The target is RNA 2',3'-cyclic phosphodiesterase from Dermatophilaceae.

Target sequence: MRYFVSLPVPERAREDLDHFLDPRRVAEPALRWSDPDRWHITLAFLPDVDDVDLDDLCERLENACARRRPLTLRLRGGGVFGGALAARVLWADVATSEEDRAELERLGVGARHAAVAAGTRVEGGAFVPHVTIARSPRPRDLRHLLGVLDLYDGPPWQAEGVDLVASHLGSGPVPHELIATYPLGNPDQGEDEAWWRRGYLQR

Starting nanobody, numbered sequentially along the chain: QVQLQESGGGLVQPGGSLRLSCAASGDTSYFIDYGWYRQSPGKQRELVATITDSGITLHVYSVKGRFTISRENAKNAWYLQMNSLKPEDTGVYYCHALLEFGFTSWGQGTQVTVSS

A model of the two together, with the target as the first chain:
């Protein structure tokens, strides 16, 4: 089964970017615009997780998230994958303070290490926090859209949880399946007890 | 993690030909683009050509008509046929893959030198 580990984009941030993108979607019908309800920040991609490893993966992800604090994130600017002259993916960039950027990078590293430690394969290279907003079925010059995205600066939010999501290949309309949400640690609870662990276990 | 390995670089005279090969270790079913980039001394790495998982190609203007990217369906491999080579084609050539979820993979590079 395929999985990804992600931070969700909450409704206010999603609605703000969606409104900004609306006239651009009308102007660019050849792009395959991502459904705003599916927007997320991918921390790790797990192309093949055996069922026998899933419980260990979940436990290790929970522990990795417990070691990190909540982050303040916003969407600002954008980028492409595939090169600006031959872009295949258009994305919104993730902005943070320098302190929160360091923590986000530690969270990403922690999630990928948790997956490897659970005996699962993690694919990809360097961590580039982003939200995919459109794909192109062919390589395309998207430099004009990059210039447009440079004007975007969205509302901040607190990222307080990490999602493990099942990704269904070839299903088209079949939605991604949320498997679990892991709270980021809470420094206000002290060392003896974390409020999120009690609430999580009661579910 | 998938690893990419280039081969086929070398020294060639102007007007000559080379064929670069890129081999991927493991499963490429989640790759969405396969590419070649090059880096001349003192310059940034630049796109040369790309081919999609569905076979759509793009070649940058400076190599159009001289270079051809291709992919072998039964193998985890893609190629760059370089004809009519010029001294300005000299550089380190990197194979590149774009994966699902915006991840990328790079080879370590192979030197191409075009000089008389």
């Amino acid at each position: 089964m395929r999985y990804f580990v992600s931070l969700p984009v909450p409704e206010r941030a999603r609605e703000d970017l969606d409104h900004f993108l609306d006239p651009r979607r009308v102007a660019e019908p050849a792009l395959r615009w991502s459904d705003p309800d599916r927007w997320h920040i991918t921390l790790a991609f797990l192309p093949d997780v055996d069922d026998v490893d899933l419980d260990d993966l979940c436990e290790r992800l929970e522990n990795a998230c417990a070691r990190r604090r909540p982050l303040t994130l916003r969407l600002r600017g954008g980028g492409v994958f595939g090169g600006a002259l031959a872009a295949r993916v258009l994305w919104a960039d993730v902005a943070t303070s320098e302190e929160d950027r360091a923590e986000l990078e530690r969270l990403g590293v922690g999630a990928r290490h948790a997956a490897v430690a659970a005996g699962t394969r993690v694919e990809g290279g360097a961590f580039v926090p982003h939200v995919t907003i459109a794909r192109s079925p062919r390589p395309r010059d998207l430099r004009h859209l990059l210039g447009v995205l440079d004007l975007y600066d969205g509302p901040p939010w607190q990222a307080e949880g990490v999602d493990l999501v099942a990704s269904h290949l070839g299903s088209g309309p079949v939605p991604h399946e949320l498997i679990a949400t892991y709270p980021l640690g809470n420094p206000d609870q002290g060392e003896d007890e974390a409020w999120w662990r009690r609430g999580y276990l009661q579910r | 993690q998938v690893q990419l390995q280039e081969s086929g670089g070398g020294l060639v005279q102007p007007g000559g030909s080379l064929r670069l090969s890129c081999a991927a270790s493991g499963d490429t079913s989640y790759f969405i683009d396969y590419g070649w980039y090059r880096q001349s001394p003192g310059k940034q790495r630049e796109l040369v050509a790309t081919i999609t998982d569905s076979g759509i190609t793009l070649h940058v203007y400076s190599v159009k008509g001289r270079f051809t990217i291709s992919r072998e369906n039964a193998k985890n491999a893609w190629y760059l046929q370089m004809n009519s080579l010029k001294p300005e084609d000299t550089g380190v050539y990197y194979c590149h893959a774009l994966l699902e979820f915006g991840f990328t993979s790079w080879g370590q590079g192979t030197q191409v030198t075009v000089s008389s």

Every structure and outcome here is a prediction, with no experimental measurement behind it.

## Round 1: positions 56 and 103

The first variant swaps the binder's isoleucine 56 to tryptophan and phenylalanine 103 to leucine; its predicted affinity is lower than that of the starting design, which remains the incumbent. In that design, Ile56 of CDR2 rests against the target's Arg138, while Phe103 of CDR3 covers the target's Thr42, Phe45 and Gly124. The variant cannot be placed reliably on the target, so its contacts are unknown. Added bulk at 56 or the missing ring at 103 could be responsible.

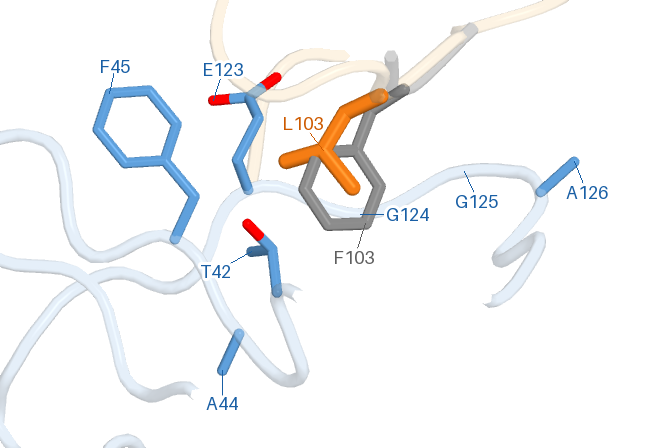
Phenylalanine 103 to leucine near the target's Thr42, Phe45 and Gly124, with the old side chain gray, the new one orange and target residues blue. Throughout, dashed lines are the polar contacts of just the one model drawn; a bond that most other predictions lack is treated as absent in the text.

## Round 2: position 100

The modelled effect of swapping glutamate 100 to serine is a large loss of target engagement. In the incumbent, this CDR3 glutamate forms a salt bridge with Arg2, on a strand of the target. Serine is shorter and uncharged, and the variant finds no dependable binding position. Since nothing else changes, the charge pair probably helps anchor the loop.

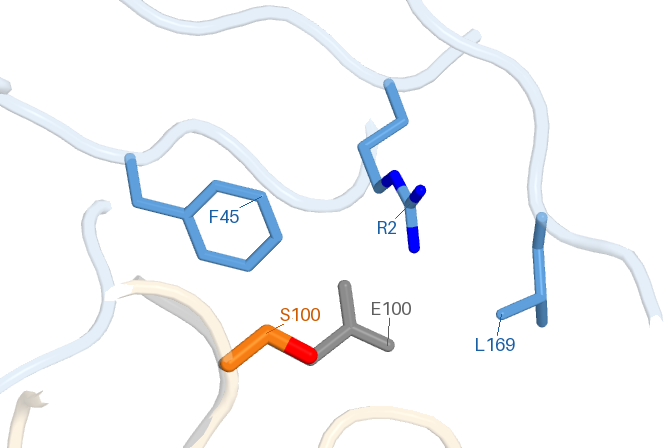
Glutamate 100 to serine, with the target's Arg2, Phe45 and Leu169.

## Round 3: positions 33 and 102

For predicted binding, swapping aspartate 33 to isoleucine together with glycine 102 to lysine is strongly detrimental. Asp33 of CDR1 lies against the target's Arg88 and forms a salt bridge with it, while Gly102 of CDR3 only grazes the target's Phe81 and His130. Isoleucine brings a branched, nonpolar group to the arginine, and lysine adds a long, charged chain where there was none. No convincing complex emerges, and the two effects cannot be separated.

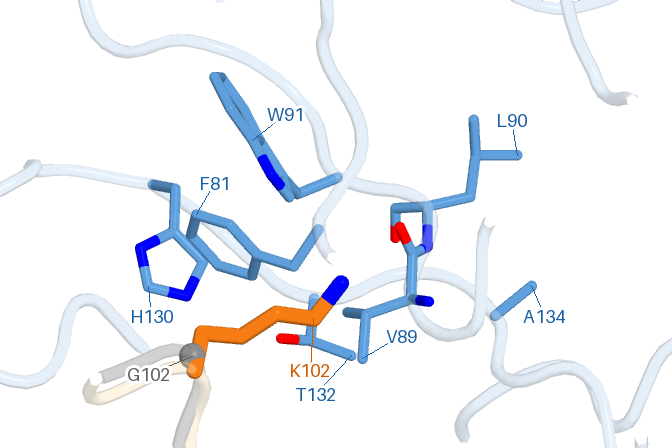
Glycine 102 to lysine, with the variant laid onto the earlier design's pose near the target's Phe81, Trp91 and His130.

## Round 4: positions 33 and 98

With aspartate 33 swapped to tryptophan and leucine 98 to aspartate, the variant is expected to fall far short of the incumbent. Leu98 of CDR3 normally sits against the target's Phe81 and Arg88. An aspartate might seem a natural partner for the arginine, but it is a poor neighbour for a phenyl ring, and tryptophan adds considerable bulk at 33. The variant's placement is too uncertain to show which matters more.

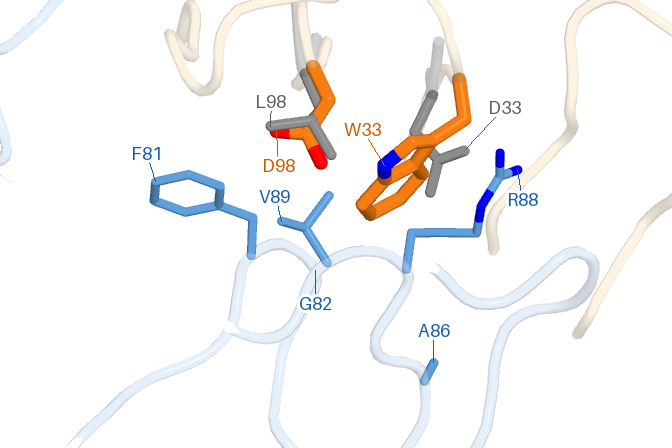
Aspartate 33 to tryptophan and leucine 98 to aspartate, near the target's Phe81 and Arg88.

## Round 5: position 58

The computed consequence of swapping leucine 58 to phenylalanine is stronger binding. Leucine at this CDR2 position contacts the target's Ala86 and Pro139. Phenylalanine keeps both and also reaches Leu85, so the gain plausibly comes from covering more of this nonpolar loop surface. The variant becomes the incumbent, and Phe58 is carried forward.

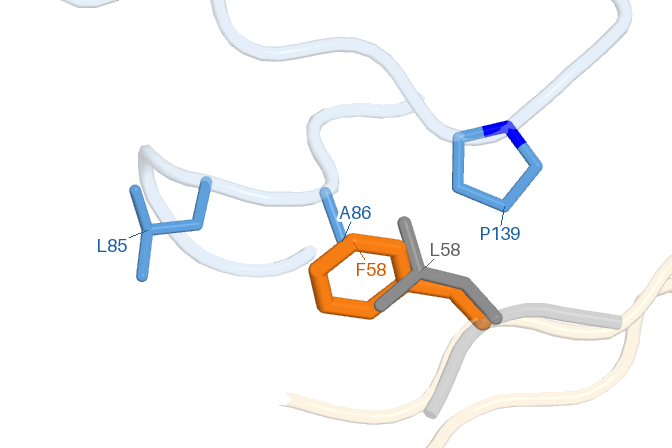
Leucine 58 to phenylalanine, with the target's Leu85, Ala86 and Pro139.

## Round 6: position 56

Swapping isoleucine 56 to aspartate compromises predicted affinity. In the current incumbent, Ile56 touches both Arg138 and Pro139 of the target. Aspartate stays against the arginine without forming a salt bridge and loses the proline. Nonpolar packing appears to be worth more here than a nearby opposite charge.

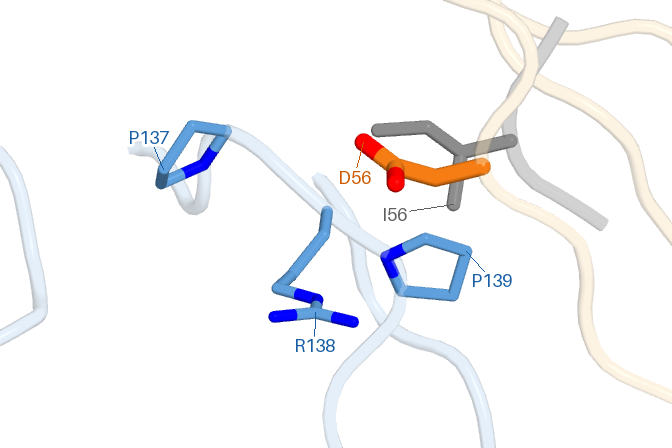
Isoleucine 56 to aspartate, with the target's Pro137, Arg138 and Pro139.

## Round 7: positions 33 and 104

This variant swaps aspartate 33 to serine and threonine 104 to glutamine; its predicted affinity rises above the incumbent's. Ser33 gives up the salt bridge and only brushes the target's Arg88. In CDR3, Gln104 keeps the backbone-to-backbone hydrogen bond that threonine made with the target's Gly125. These contacts do not explain the gain, and neither swap can be credited alone, but the salt bridge is evidently dispensable in this setting. Both swaps join Phe58 in the new incumbent.

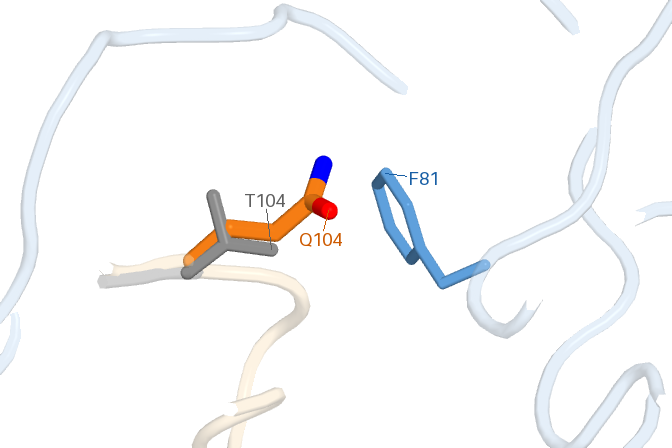
Threonine 104 to glutamine, with the target's Phe81.

## Round 8: positions 56 and 103

The modelled effect of swapping isoleucine 56 to proline and phenylalanine 103 to valine is reduced target engagement. Pro56 keeps the target's Arg138 but loses Pro139, as aspartate did. Val103 still touches the target's Gly124 but no longer reaches Thr42 or Phe45. Both sites lose packing, and either could account for the decline.

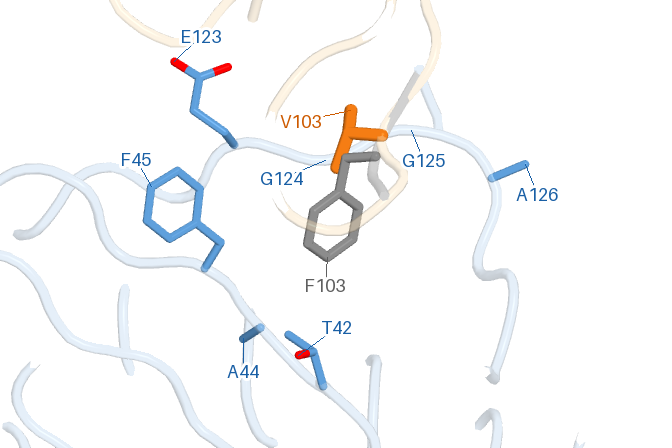
Phenylalanine 103 to valine, with the target's Thr42, Phe45 and Gly124.

## Round 9: position 103

For predicted binding, the single swap of phenylalanine 103 to threonine is highly detrimental. Like valine, threonine retains only the contact with the target's Gly124, and this time the wider interface shifts. The binder's Phe101 leaves the target's Phe4 and Thr42, Gln1 loses its hydrogen bond to the Gly124 backbone, and the binder's Asp27 approaches the like-charged Glu123.

A new hydrogen bond from the binder's Tyr37 to the target's Gly83 backbone and new packing of Gln104 on Phe81 do not compensate. The ring at 103 seems both to cover the target and to support its neighbours.

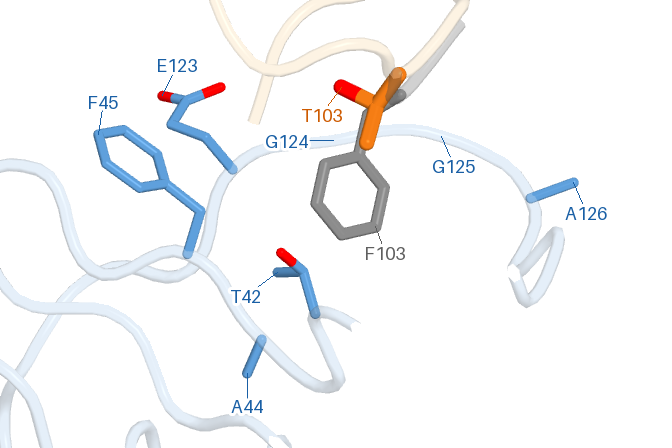
Phenylalanine 103 to threonine, with the target's Thr42, Phe45, Glu123 and Gly124.

## Round 10: position 102

With glycine 102 swapped to phenylalanine, the variant is expected to bind far less well than the incumbent. Where glycine made only glancing contact, the ring presses against the target's Phe81, Val89, Thr132 and Arg135. The binder's Gln104 also gains packing on Phe81 and a backbone hydrogen bond with Ala126, while Gln1 loses its bond to Gly124. The added contacts do not account for the result. The loop may need glycine's small size or its unusual backbone freedom.

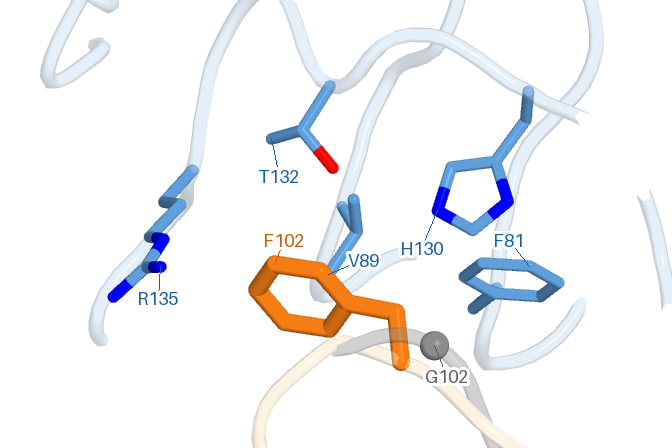
Glycine 102 to phenylalanine, with the target's Phe81, Val89, Thr132 and Arg135.

## Round 11: position 58

The computed consequence of swapping phenylalanine 58 to valine is weaker binding. Valine keeps the target's Ala86 and Pro139 but loses Leu85, and a new hydrogen bond from the binder's Ser33 to the target's Arg88 does not make up the difference. Neither leucine nor valine reaches Leu85 and both trail phenylalanine, which supports the idea that this reach matters.

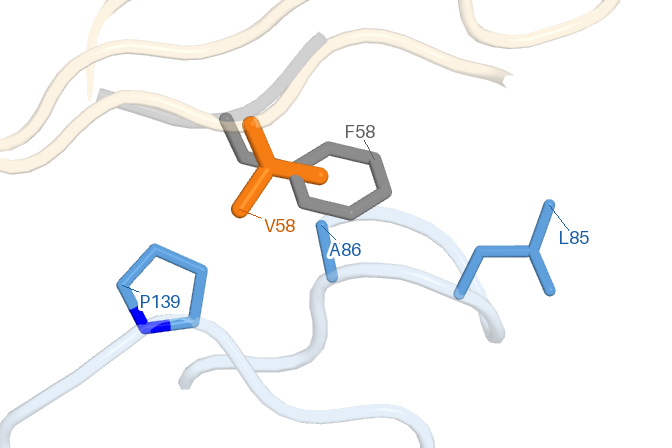
Phenylalanine 58 to valine, with the target's Leu85, Ala86 and Pro139.

## Round 12: position 33

Swapping serine 33 to proline severely compromises predicted affinity. Serine has little contact with the target's Arg88 to lose, yet the variant has no trustworthy bound arrangement. Proline restricts the backbone and removes an amide hydrogen, so it may disturb the adjacent Ile32, whose backbone hydrogen-bonds to Arg88.

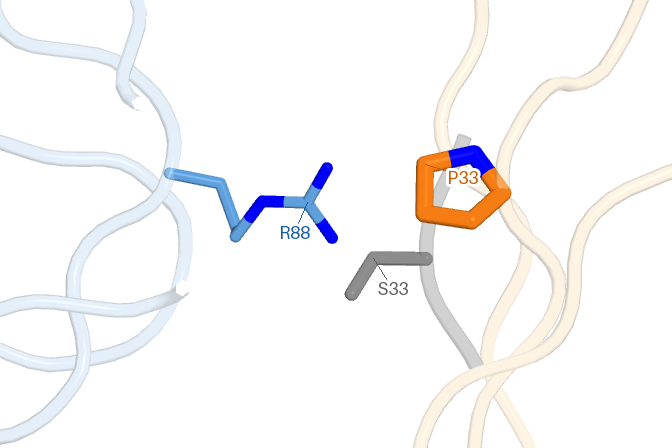
Serine 33 to proline, with the target's Arg88.

## Round 13: position 33

This variant swaps serine 33 to tryptophan; its predicted affinity drops far below the incumbent's. The large ring spreads across the target's Ala87, Arg88, Arg138 and Pro139. However, Arg88 loses both its hydrogen bond to the binder's Ile32 backbone and its packing with Thr52. Tryptophan appears to make its contacts by displacing more useful ones, which may also have contributed in round 4.

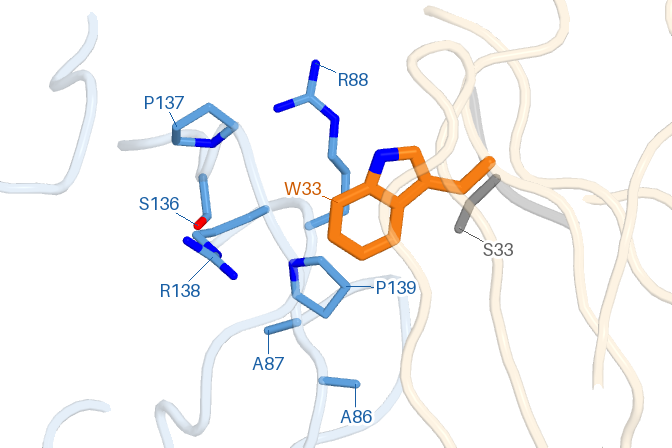
Serine 33 to tryptophan, with the target's Ala87, Arg88, Arg138 and Pro139.

## Round 14: positions 98 and 102

The modelled effect of swapping leucine 98 to lysine and glycine 102 to arginine is a steep fall in target engagement. Lysine replaces leucine's packing on the target's Phe81 and Arg88 with a charge that could repel the arginine. Arg102 needs much more room near the target's Phe81 and His130 than glycine does. No reliable complex is obtained, so both explanations remain tentative.

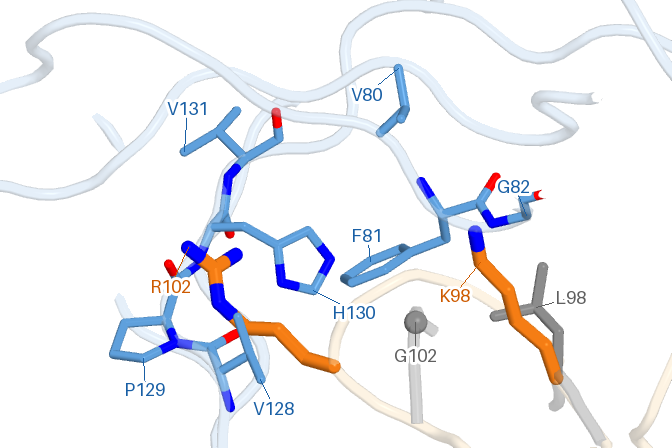
Leucine 98 to lysine and glycine 102 to arginine, with the variant laid onto the earlier design's pose near the target's Phe81 and His130.

## Round 15: position 101

For predicted binding, swapping phenylalanine 101 to methionine is roughly neutral. Phe101 of CDR3 lies against the target's Phe4, Thr42 and Phe45. Methionine loses the threonine but keeps both aromatic partners, suggesting that a flexible nonpolar chain can do much of the ring's work. The incumbent stays, with Phe101.

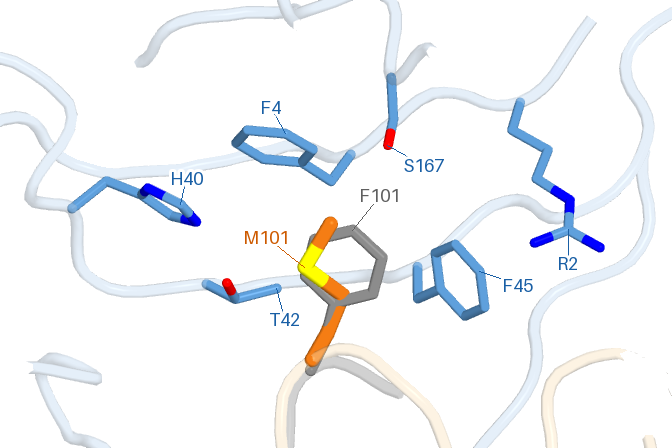
Phenylalanine 101 to methionine, with the target's Phe4, Thr42 and Phe45.

## The final design

The best design is the incumbent from round 7, carrying leucine 58 to phenylalanine, aspartate 33 to serine and threonine 104 to glutamine. It is predicted to bind far better than the starting nanobody, although confidence in its modelled interface is only moderate.

Final sequence: QVQLQESGGGLVQPGGSLRLSCAASGDTSYFISYGWYRQSPGKQRELVATITDSGITFHVYSVKGRFTISRENAKNAWYLQMNSLKPEDTGVYYCHALLEFGFQSWGQGTQVTVSS

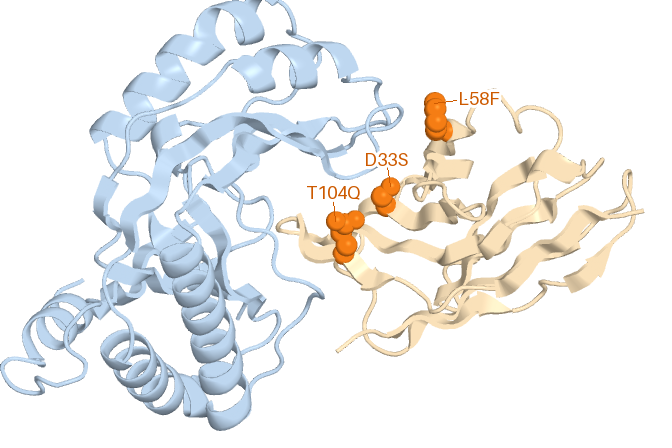
The whole final complex, with the target pale blue, the binder pale orange and side chains that differ from the start as orange spheres.

## What the target wants

The predictions favor a CDR3 that pairs Glu100 with the target's Arg2 and lays nonpolar side chains over Phe4, Thr42 and Phe45. Phenylalanine is preferred at binder position 103, while phenylalanine or methionine serves at 101. Glycine is the best residue tried at 102. Leucine looks suitable at 98, against the target's Phe81 and Arg88, though it was only replaced alongside other swaps.

In CDR2, the predictions favor Phe58 reaching the target's Leu85, Ala86 and Pro139, with Ile56 spanning Arg138 and Pro139. Position 33 appears to need a small polar residue that leaves the binder's Ile32 and Thr52 in contact with Arg88. Serine there does best in combination with Gln104, whose backbone bonds to the target's Gly125.

The predictions argue against proline or bulk at 33, large side chains at 102, smaller ones at 58 or 103, aspartate at 56, loss of the acid at 100 and, less certainly, a charge at 98.